Side-chain replacements in a minibinder against YybR

The target is the putative HTH-type transcriptional regulator YybR from Pseudomonadota.

Target sequence: MAGETIPLEKSLSAIETTVATIGGKWKPVLMFHLLSGAKRFSELQKLMPGASDRMLARSLRELENDAILRREVFTSAPVRVEYSLTKDGMSLIPVLNVMSEWGQARNGSDETIEPTSVFDALLPTFGG

Starting binder sequence: MSEAFKRRARQAVREFFRRERVDPGNLDAGFEILAGTIADFEAAGDEEADVDDVIIVFEHRLFQ

Modelled complex:
């Protein structure tokens, strides 16, 4: 491999892959809500009231097609459908963290945001 | 939505009921929910929606 242009070209291709996988208005937000565990569609609706059922369903299907989340049907009474992050989906936690941190800073200096316990538990620790 | 789309959606509901062992006595109610779901996509102007998008909303409405 030559090398003088490969780091930049590989970086651009990698960003395109990430955007193709989790880009858009709803997918990162949807993944963020799934960090705390499996959720039903109705739970996601309540957490994301700005997303229509149609847009939420499309985001779930596309993320499932990309193996970022999985859909499970529990046929015990009552029957329910839950969505959860796969191992690949969980590997995106550092990306979601940086997106959240950037957004927090952009929203202004007086906003204080406590990470969720799940989010804290999944972040790399520097002191334990 | 085309008749082919609607036929595929109905078949997907039948397969879902079989695969997940949902009570087949609910199939007629399922088709009514499916028709309403398709109508909502049509009313939103999303006539190019994937059948799988419709099925996800259908599942949500069926199991509420």
């Amino acid at each position: 491999m030559a090398g003088e242009t490969i780091p930049l070209e590989k970086s651009l291709s990698a960003i395109e892959t990430t955007v193709a996988t989790i880009g858009g208005k709803w997918k990162p937000v949807l993944m963020f809500h799934l960090l705390s565990g499996a959720k039903r569609f109705s739970e996601l609706q309540k957490l994301m009231p700005g997303a229509s059922d149609r847009m939420l369903a499309r985001s779930l299907r596309e993320l499932e097609n990309d193996a970022i989340l999985r859909r499970e049907v529990f046929t015990s009474a009552p029957v329910r459908v839950e969505y959860s992050l796969t191992k690949d989906g969980m590997s995106l936690i550092p990306v979601l963290n940086v997106m959240s941190e950037w957004g927090q800073a952009r929203n202004g200096s007086d906003e204080t945001i406590e990470p969720t316990s799940v989010f804290d538990a999944l972040l790399p620790t520097f002191g334990g | 939505m085309s008749e082919a789309f609607k036929r595929r959606a109905r078949q997907a509901v039948r397969e879902f009921f079989r695969r997940e062992r949902v009570d087949p006595g609910n199939l007629d109610a399922g088709f009514e929910i499916l028709a309403g779901t398709i109508a909502d996509f049509e009313a939103a102007g999303d006539e190019e929606a994937d059948v799988d998008d419709v099925i996800i909303v259908f599942e949500h409405r069926l199991f509420q």

All structures and binding outcomes here are predicted by computation, not measured in an experiment.

Binder D46, in a loop, lies against target R54 and forms salt bridges with target R54 and R58. What happens with D to F at position 46?

Result: The design ranks lower than the starting binder, which remains the current lead. No reliable bound structure emerges. The likely cost is the negative charge, since phenylalanine cannot form salt bridges with the arginines.

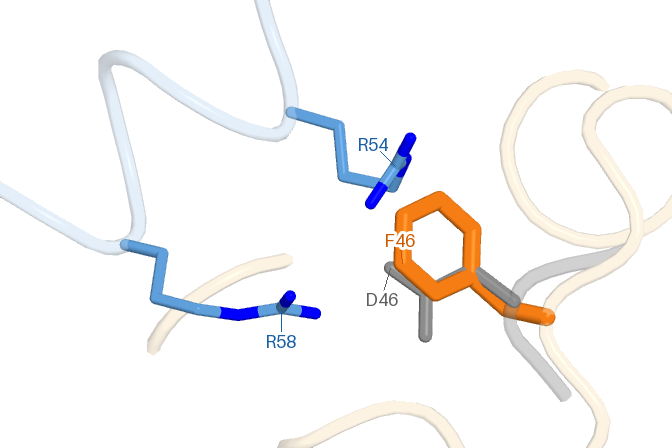
D to F at position 46, overlaid on the earlier pose, with the old side chain gray, the new one orange and target R54 and R58 blue. Dashes in these pictures mark polar contacts in a single prediction; the discussion ignores those that don't recur across predictions.

In helix 3, binder F63 rests on target V79 and V81. How does F to Y at position 63 fare?

Result: Predicted binding is weaker, so F63 stays. The variant's placement is uncertain, but tyrosine's added hydroxyl may be a poor match for the nonpolar valines.

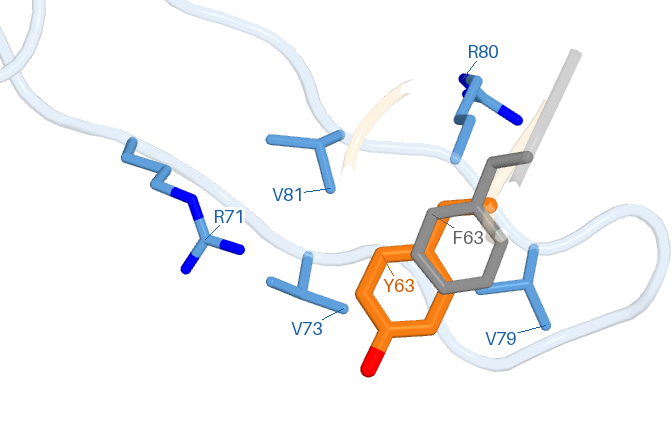
F to Y at position 63, with target R71, V73, V79, R80 and V81.

The binder's loop residue E48 has no consistent contact with the target. Does E to D at position 48 matter?

Result: The design ranks about level with the current lead, and the replacement is not kept. D48 also lacks a steady partner, so shortening the side chain while keeping its charge probably changes little.

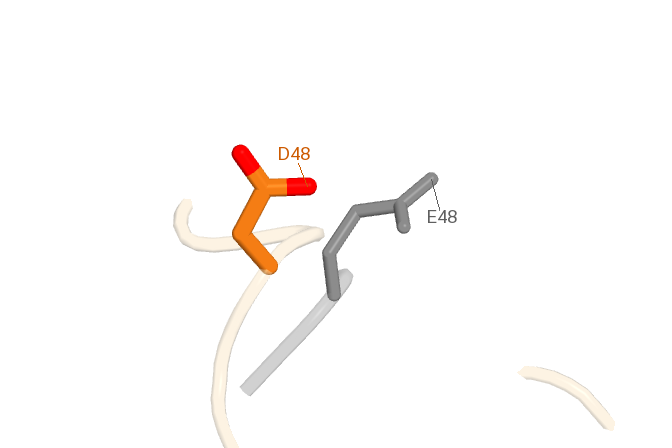
E to D at position 48, with no target residue near enough to draw.

Binder V57, in helix 3, sits against target D53. What follows from V to W at position 57?

Result: Predicted affinity is lower, and valine is retained. The complex cannot be modelled with confidence, though tryptophan's large ring may crowd a spot that accommodates valine.

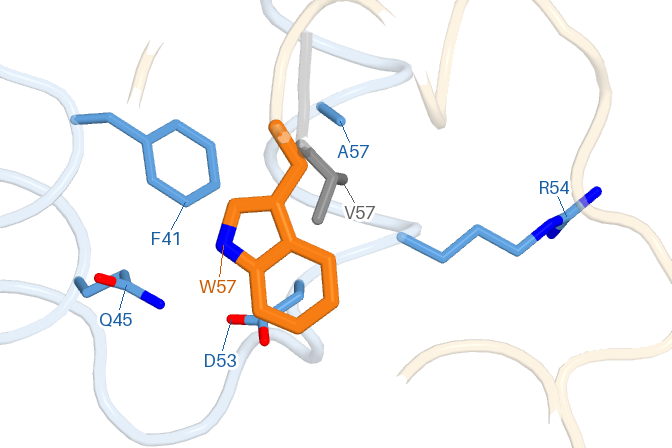
V to W at position 57, with target F41, Q45, D53, R54 and A57.

Binder D50 lies in a loop without a steady target partner. What is the effect of D to Q at position 50?

Result: This design scores far above the starting binder and becomes the current lead. Q50 hydrogen-bonds to target R61 and lies against it. Glutamine's extra length probably lets its amide reach an arginine that aspartate does not engage.

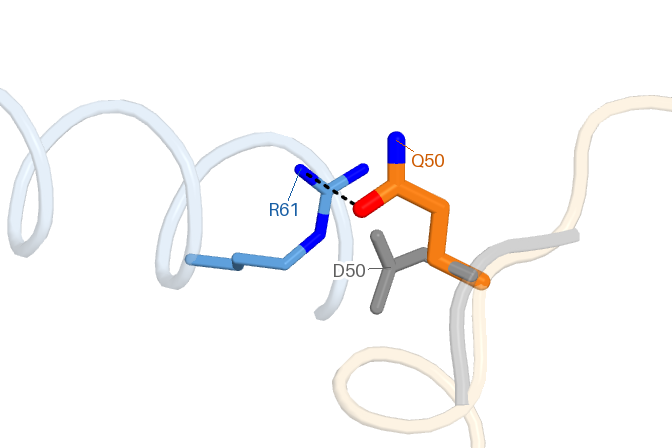
D to Q at position 50, with target R61.

The current lead still has V57 in helix 3, touching target D53. How does V to Y at position 57 compare?

Result: It ranks far lower and is set aside, with no dependable binding geometry. Tyrosine and tryptophan both lose here, which suggests too little room for an aromatic ring.

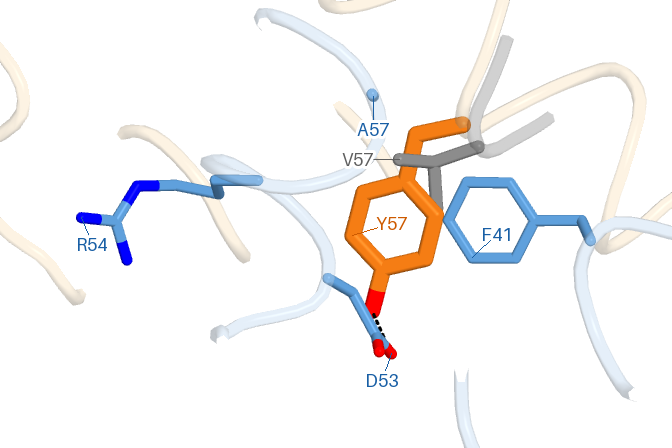
V to Y at position 57, with target F41, D53, R54 and A57.

Binder H60, in helix 3, contacts target F41, S42 and Q45 and hydrogen-bonds to that glutamine. What does H to T at position 60 do?

Result: Predicted binding is much weaker, so H60 remains. The variant has no well-defined placement. Threonine is probably too short to cover the surface that the histidine ring reaches.

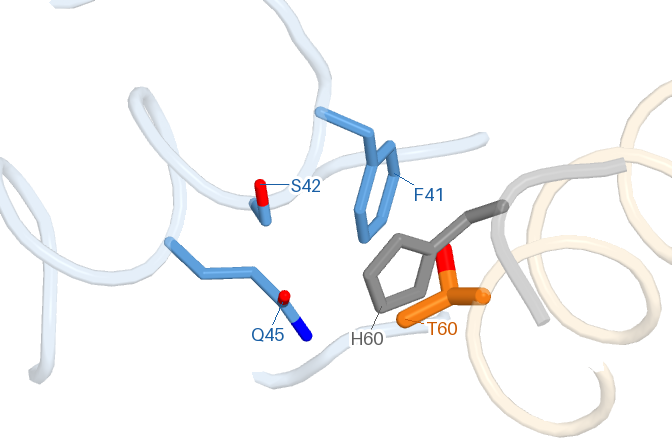
H to T at position 60, with target F41, S42 and Q45.

In helix 1, binder E20 leans on target V73. Where does E to A at position 20 rank?

Result: It ranks higher and becomes the current lead. A20 only grazes target V73, T75 and V79. Binder F16 and E59 gain contact with target V81 as binder F63 loses it, and the salt bridge from binder R61 to target D53 disappears. A small, uncharged residue may let its neighbours settle onto this largely nonpolar patch.

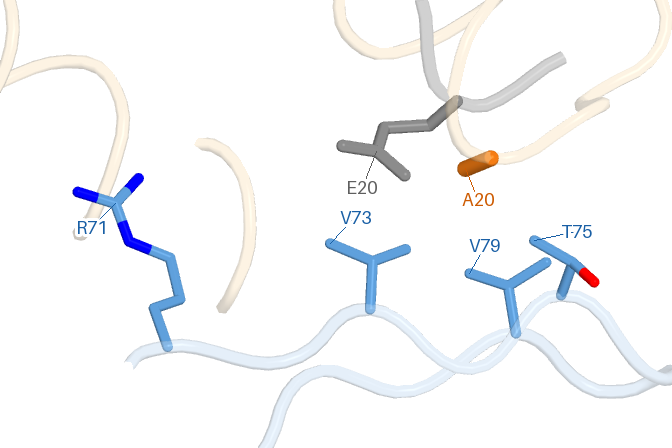
E to A at position 20, with target R71, V73, T75 and V79.

In this lead, the binder's loop residue D46 forms a salt bridge with target R54. How does D to F at position 46 fare in this setting?

Result: Predicted affinity is far lower, and D46 is kept. The bound arrangement is again uncertain, and the loss of charge pairing remains the likely cause.

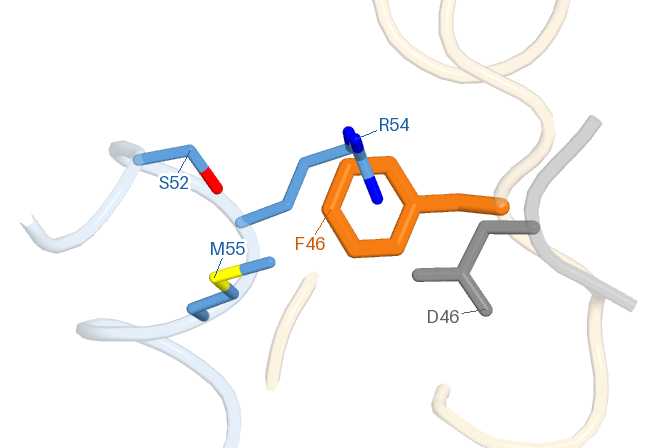
D to F at position 46, overlaid on the earlier pose, with target S52, R54 and M55.

Binder D53, in helix 3, touches target R58 and R61 and forms a salt bridge with the latter. What comes of D to Q at position 53?

Result: The design scores far below the current lead and is dropped. Q53 still touches both arginines but makes no salt bridge. Binder D52 gains one with target R61, while binder E59 loses contact with target V81. The neighbouring acid apparently cannot make up for the missing charge.

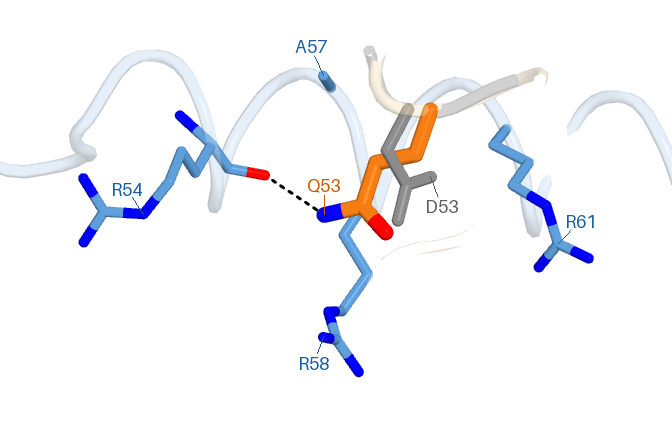
D to Q at position 53, with target R54, A57, R58 and R61.

Binder R19, in helix 1, only brushes target R71, V73 and T75. What happens when R to E at position 19 reverses its charge?

Result: Predicted binding is stronger, making this the current lead. E19 forms a salt bridge with target R71 and rests on target V73. The replacement probably turns repulsion between two arginines into attraction.

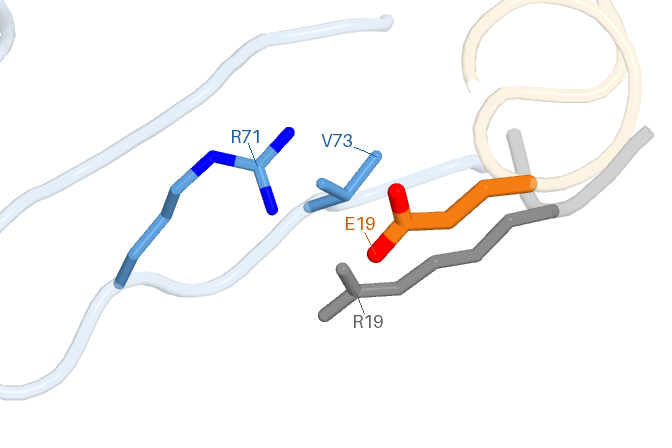
R to E at position 19, with target R71 and V73.

With E19 in place, the binder's helix 3 residue D53 lies against target R58 and R61 and forms salt bridges with both. How does D to Q at position 53 compare now?

Result: It ranks far lower, so aspartate stays. Q53 hydrogen-bonds to the backbone of target R54 and touches target A57 and R58. These contacts seem a poor substitute for a negative charge among arginines.

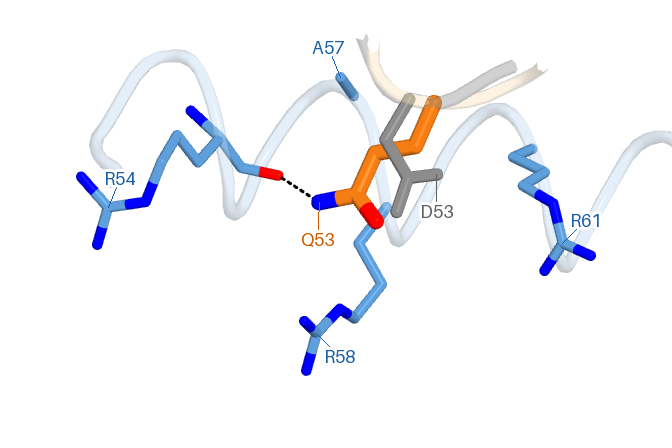
D to Q at position 53, with target R54, A57, R58 and R61.

Binder H60, in helix 3, now sits against target F41 and S42. What is the effect of H to R at position 60?

Result: Predicted affinity is much lower, and the lead is unchanged. R60 keeps both contacts and also touches and hydrogen-bonds to target Q45, so the contacts do not explain the loss. Together with the threonine design, this may point to a preference for histidine's compact ring.

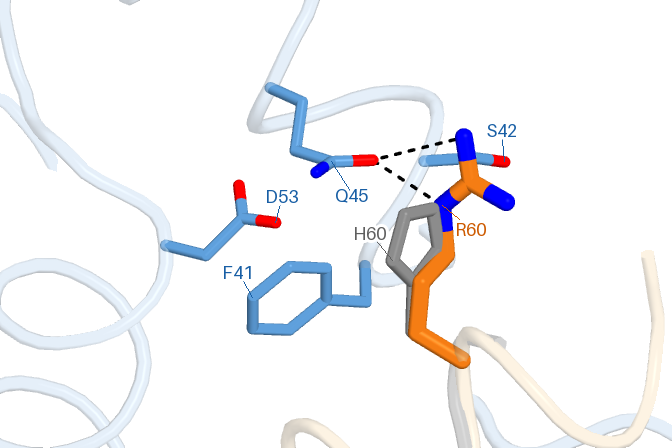
H to R at position 60, with target F41, S42, Q45 and D53.

Binder E59, in helix 3, forms a salt bridge with target R71. How does E to I at position 59 fare?

Result: The design scores far below the current lead and is not carried forward. I59 contacts target V81, but target R71 loses its bridges to binder positions 59 and 19, pairing with binder D52 instead. Binder F16 shifts from target V73 and V81 to V79, and binder A20 meets target T75. Disrupting the acidic pair at target R71 probably outweighs the new contacts.

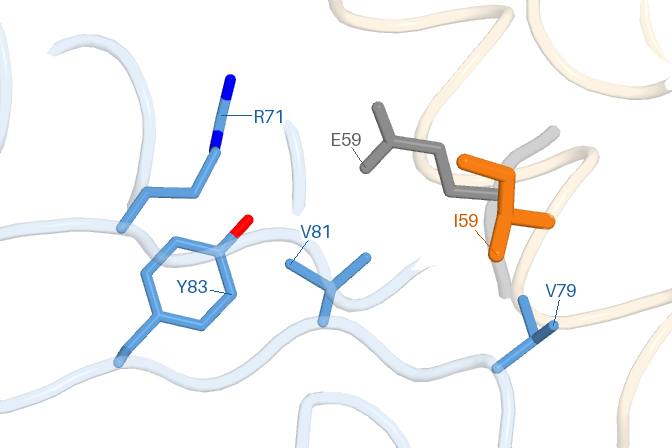
E to I at position 59, with target R71, V79, V81 and Y83.

Leucine generally suits a helix better than isoleucine. What does E to L at position 59 do in place of the same bridge to target R71?

Result: Predicted binding is far weaker, and E59 stays. L59 scarcely reaches target V81. Binder E19 loses target R71 and V73, and binder F16 trades target V81 for V79. Binder A20 and E48 gain contact with target T75 and R58, respectively. Both nonpolar replacements lose, suggesting that the charge is what matters.

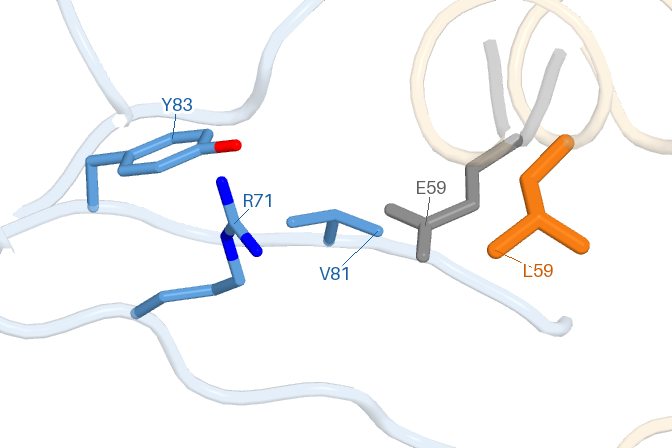
E to L at position 59, with target R71, V81 and Y83.

Binder V22, in the loop after helix 1, makes no lasting target contact. What follows from V to L at position 22?

Result: Predicted affinity is higher, and this design becomes the current lead. L22 rests on target V79, and binder F63 gains contact with target R80. The longer side chain probably reaches nonpolar surface that valine cannot.

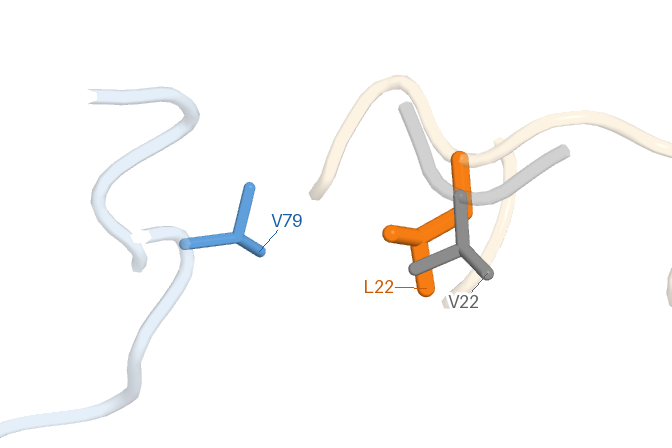
V to L at position 22, with target V79.

Binder A20, in helix 1, lightly skims target V73, T75 and V79. Where does A to M at position 20 rank?

Result: It ranks lower, so alanine is retained. M20 makes fuller contact with target V73 and V79, but binder F16 loses its hold on target V73. Methionine may gain its contacts at its neighbour's expense.

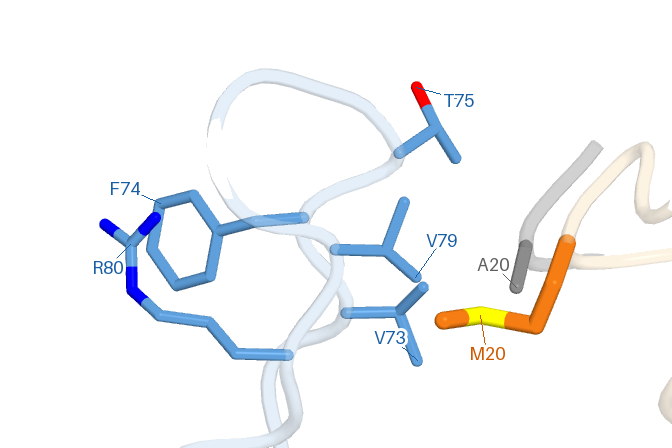
A to M at position 20, with target V73, F74, T75, V79 and R80.

How does A to L at position 20 fare, putting a branched side chain where alanine just reaches target V73, T75 and V79?

Result: The design scores far below the current lead, and A20 stays. L20 touches target V73, while binder F16 loses target V73 and V81 and binder E19 loses its bridge to target R71. Glutamate, methionine and leucine all trail alanine, suggesting that bulk here disturbs the seating of helix 1.

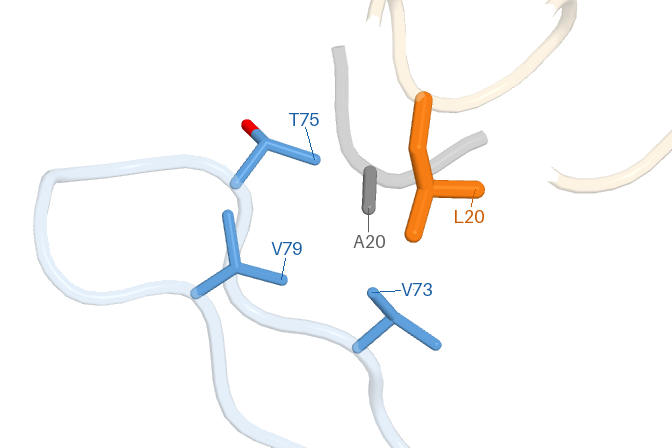
A to L at position 20, with target V73, T75 and V79.

Binder F41, in helix 2, lies against target R54. What happens with F to D at position 41?

Result: Predicted binding is much weaker, and phenylalanine is kept. No trustworthy bound structure is obtained. Although aspartate could in principle pair with arginine, the ring may provide a broad surface for target R54 or support the binder's own fold.

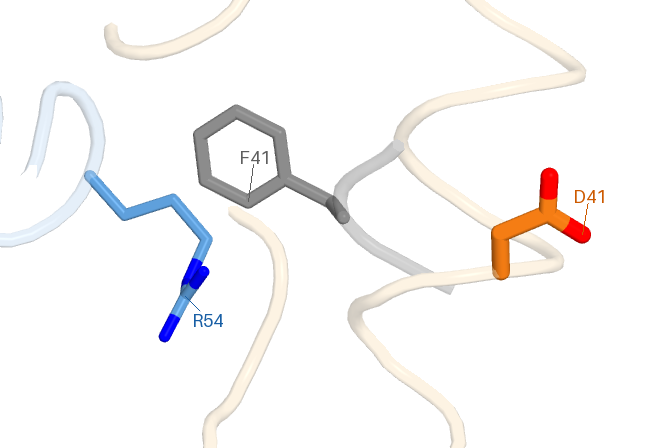
F to D at position 41, overlaid on the earlier pose, with target R54.

The best design overall combines R to E at position 19, E to A at position 20, V to L at position 22 and D to Q at position 50. It ranks far higher than the starting binder, and its interface is predicted with confidence.

Its sequence: MSEAFKRRARQAVREFFREARLDPGNLDAGFEILAGTIADFEAAGDEEAQVDDVIIVFEHRLFQ

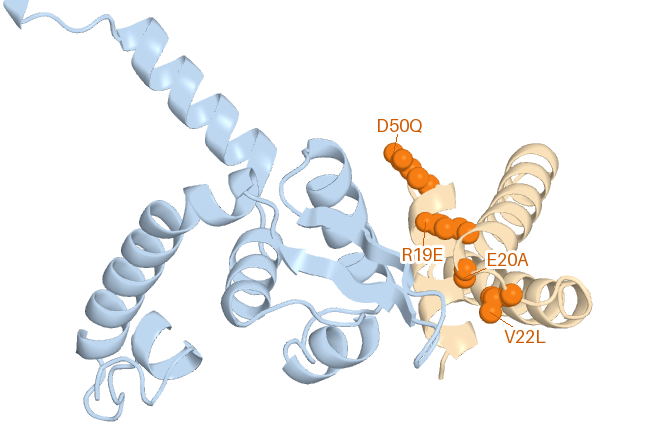
The whole final complex, with the target pale blue, the binder pale orange and the side chains that differ from the start as orange spheres.

Against this target, the predictions favor well-placed acids facing its arginines: binder D46 at target R54 and R58, binder D53 at target R58 and R61, and binder E19 and E59 at target R71. Acid is not preferred everywhere, however. Binder Q50 at target R61 and binder F41 at target R54 both rank far higher than aspartate in the same places.

On the patch formed by target V73, V79 and V81, the favored arrangement uses nonpolar binder F16, L22 and F63, with a small alanine at position 20. Along helix 3, the predictions favor compact V57 against target D53 and H60 against target F41 and S42. Binder I56 contacts target F41, A57, L60 and R61, though, like binder F16, it is not tested by replacement.

The predictions argue against removing the binder's negative charge at 46, 53 or 59, adding bulk at 20, placing large aromatics at 57, adding a hydroxyl to the ring at 63, or exchanging the histidine at 60 for threonine or arginine.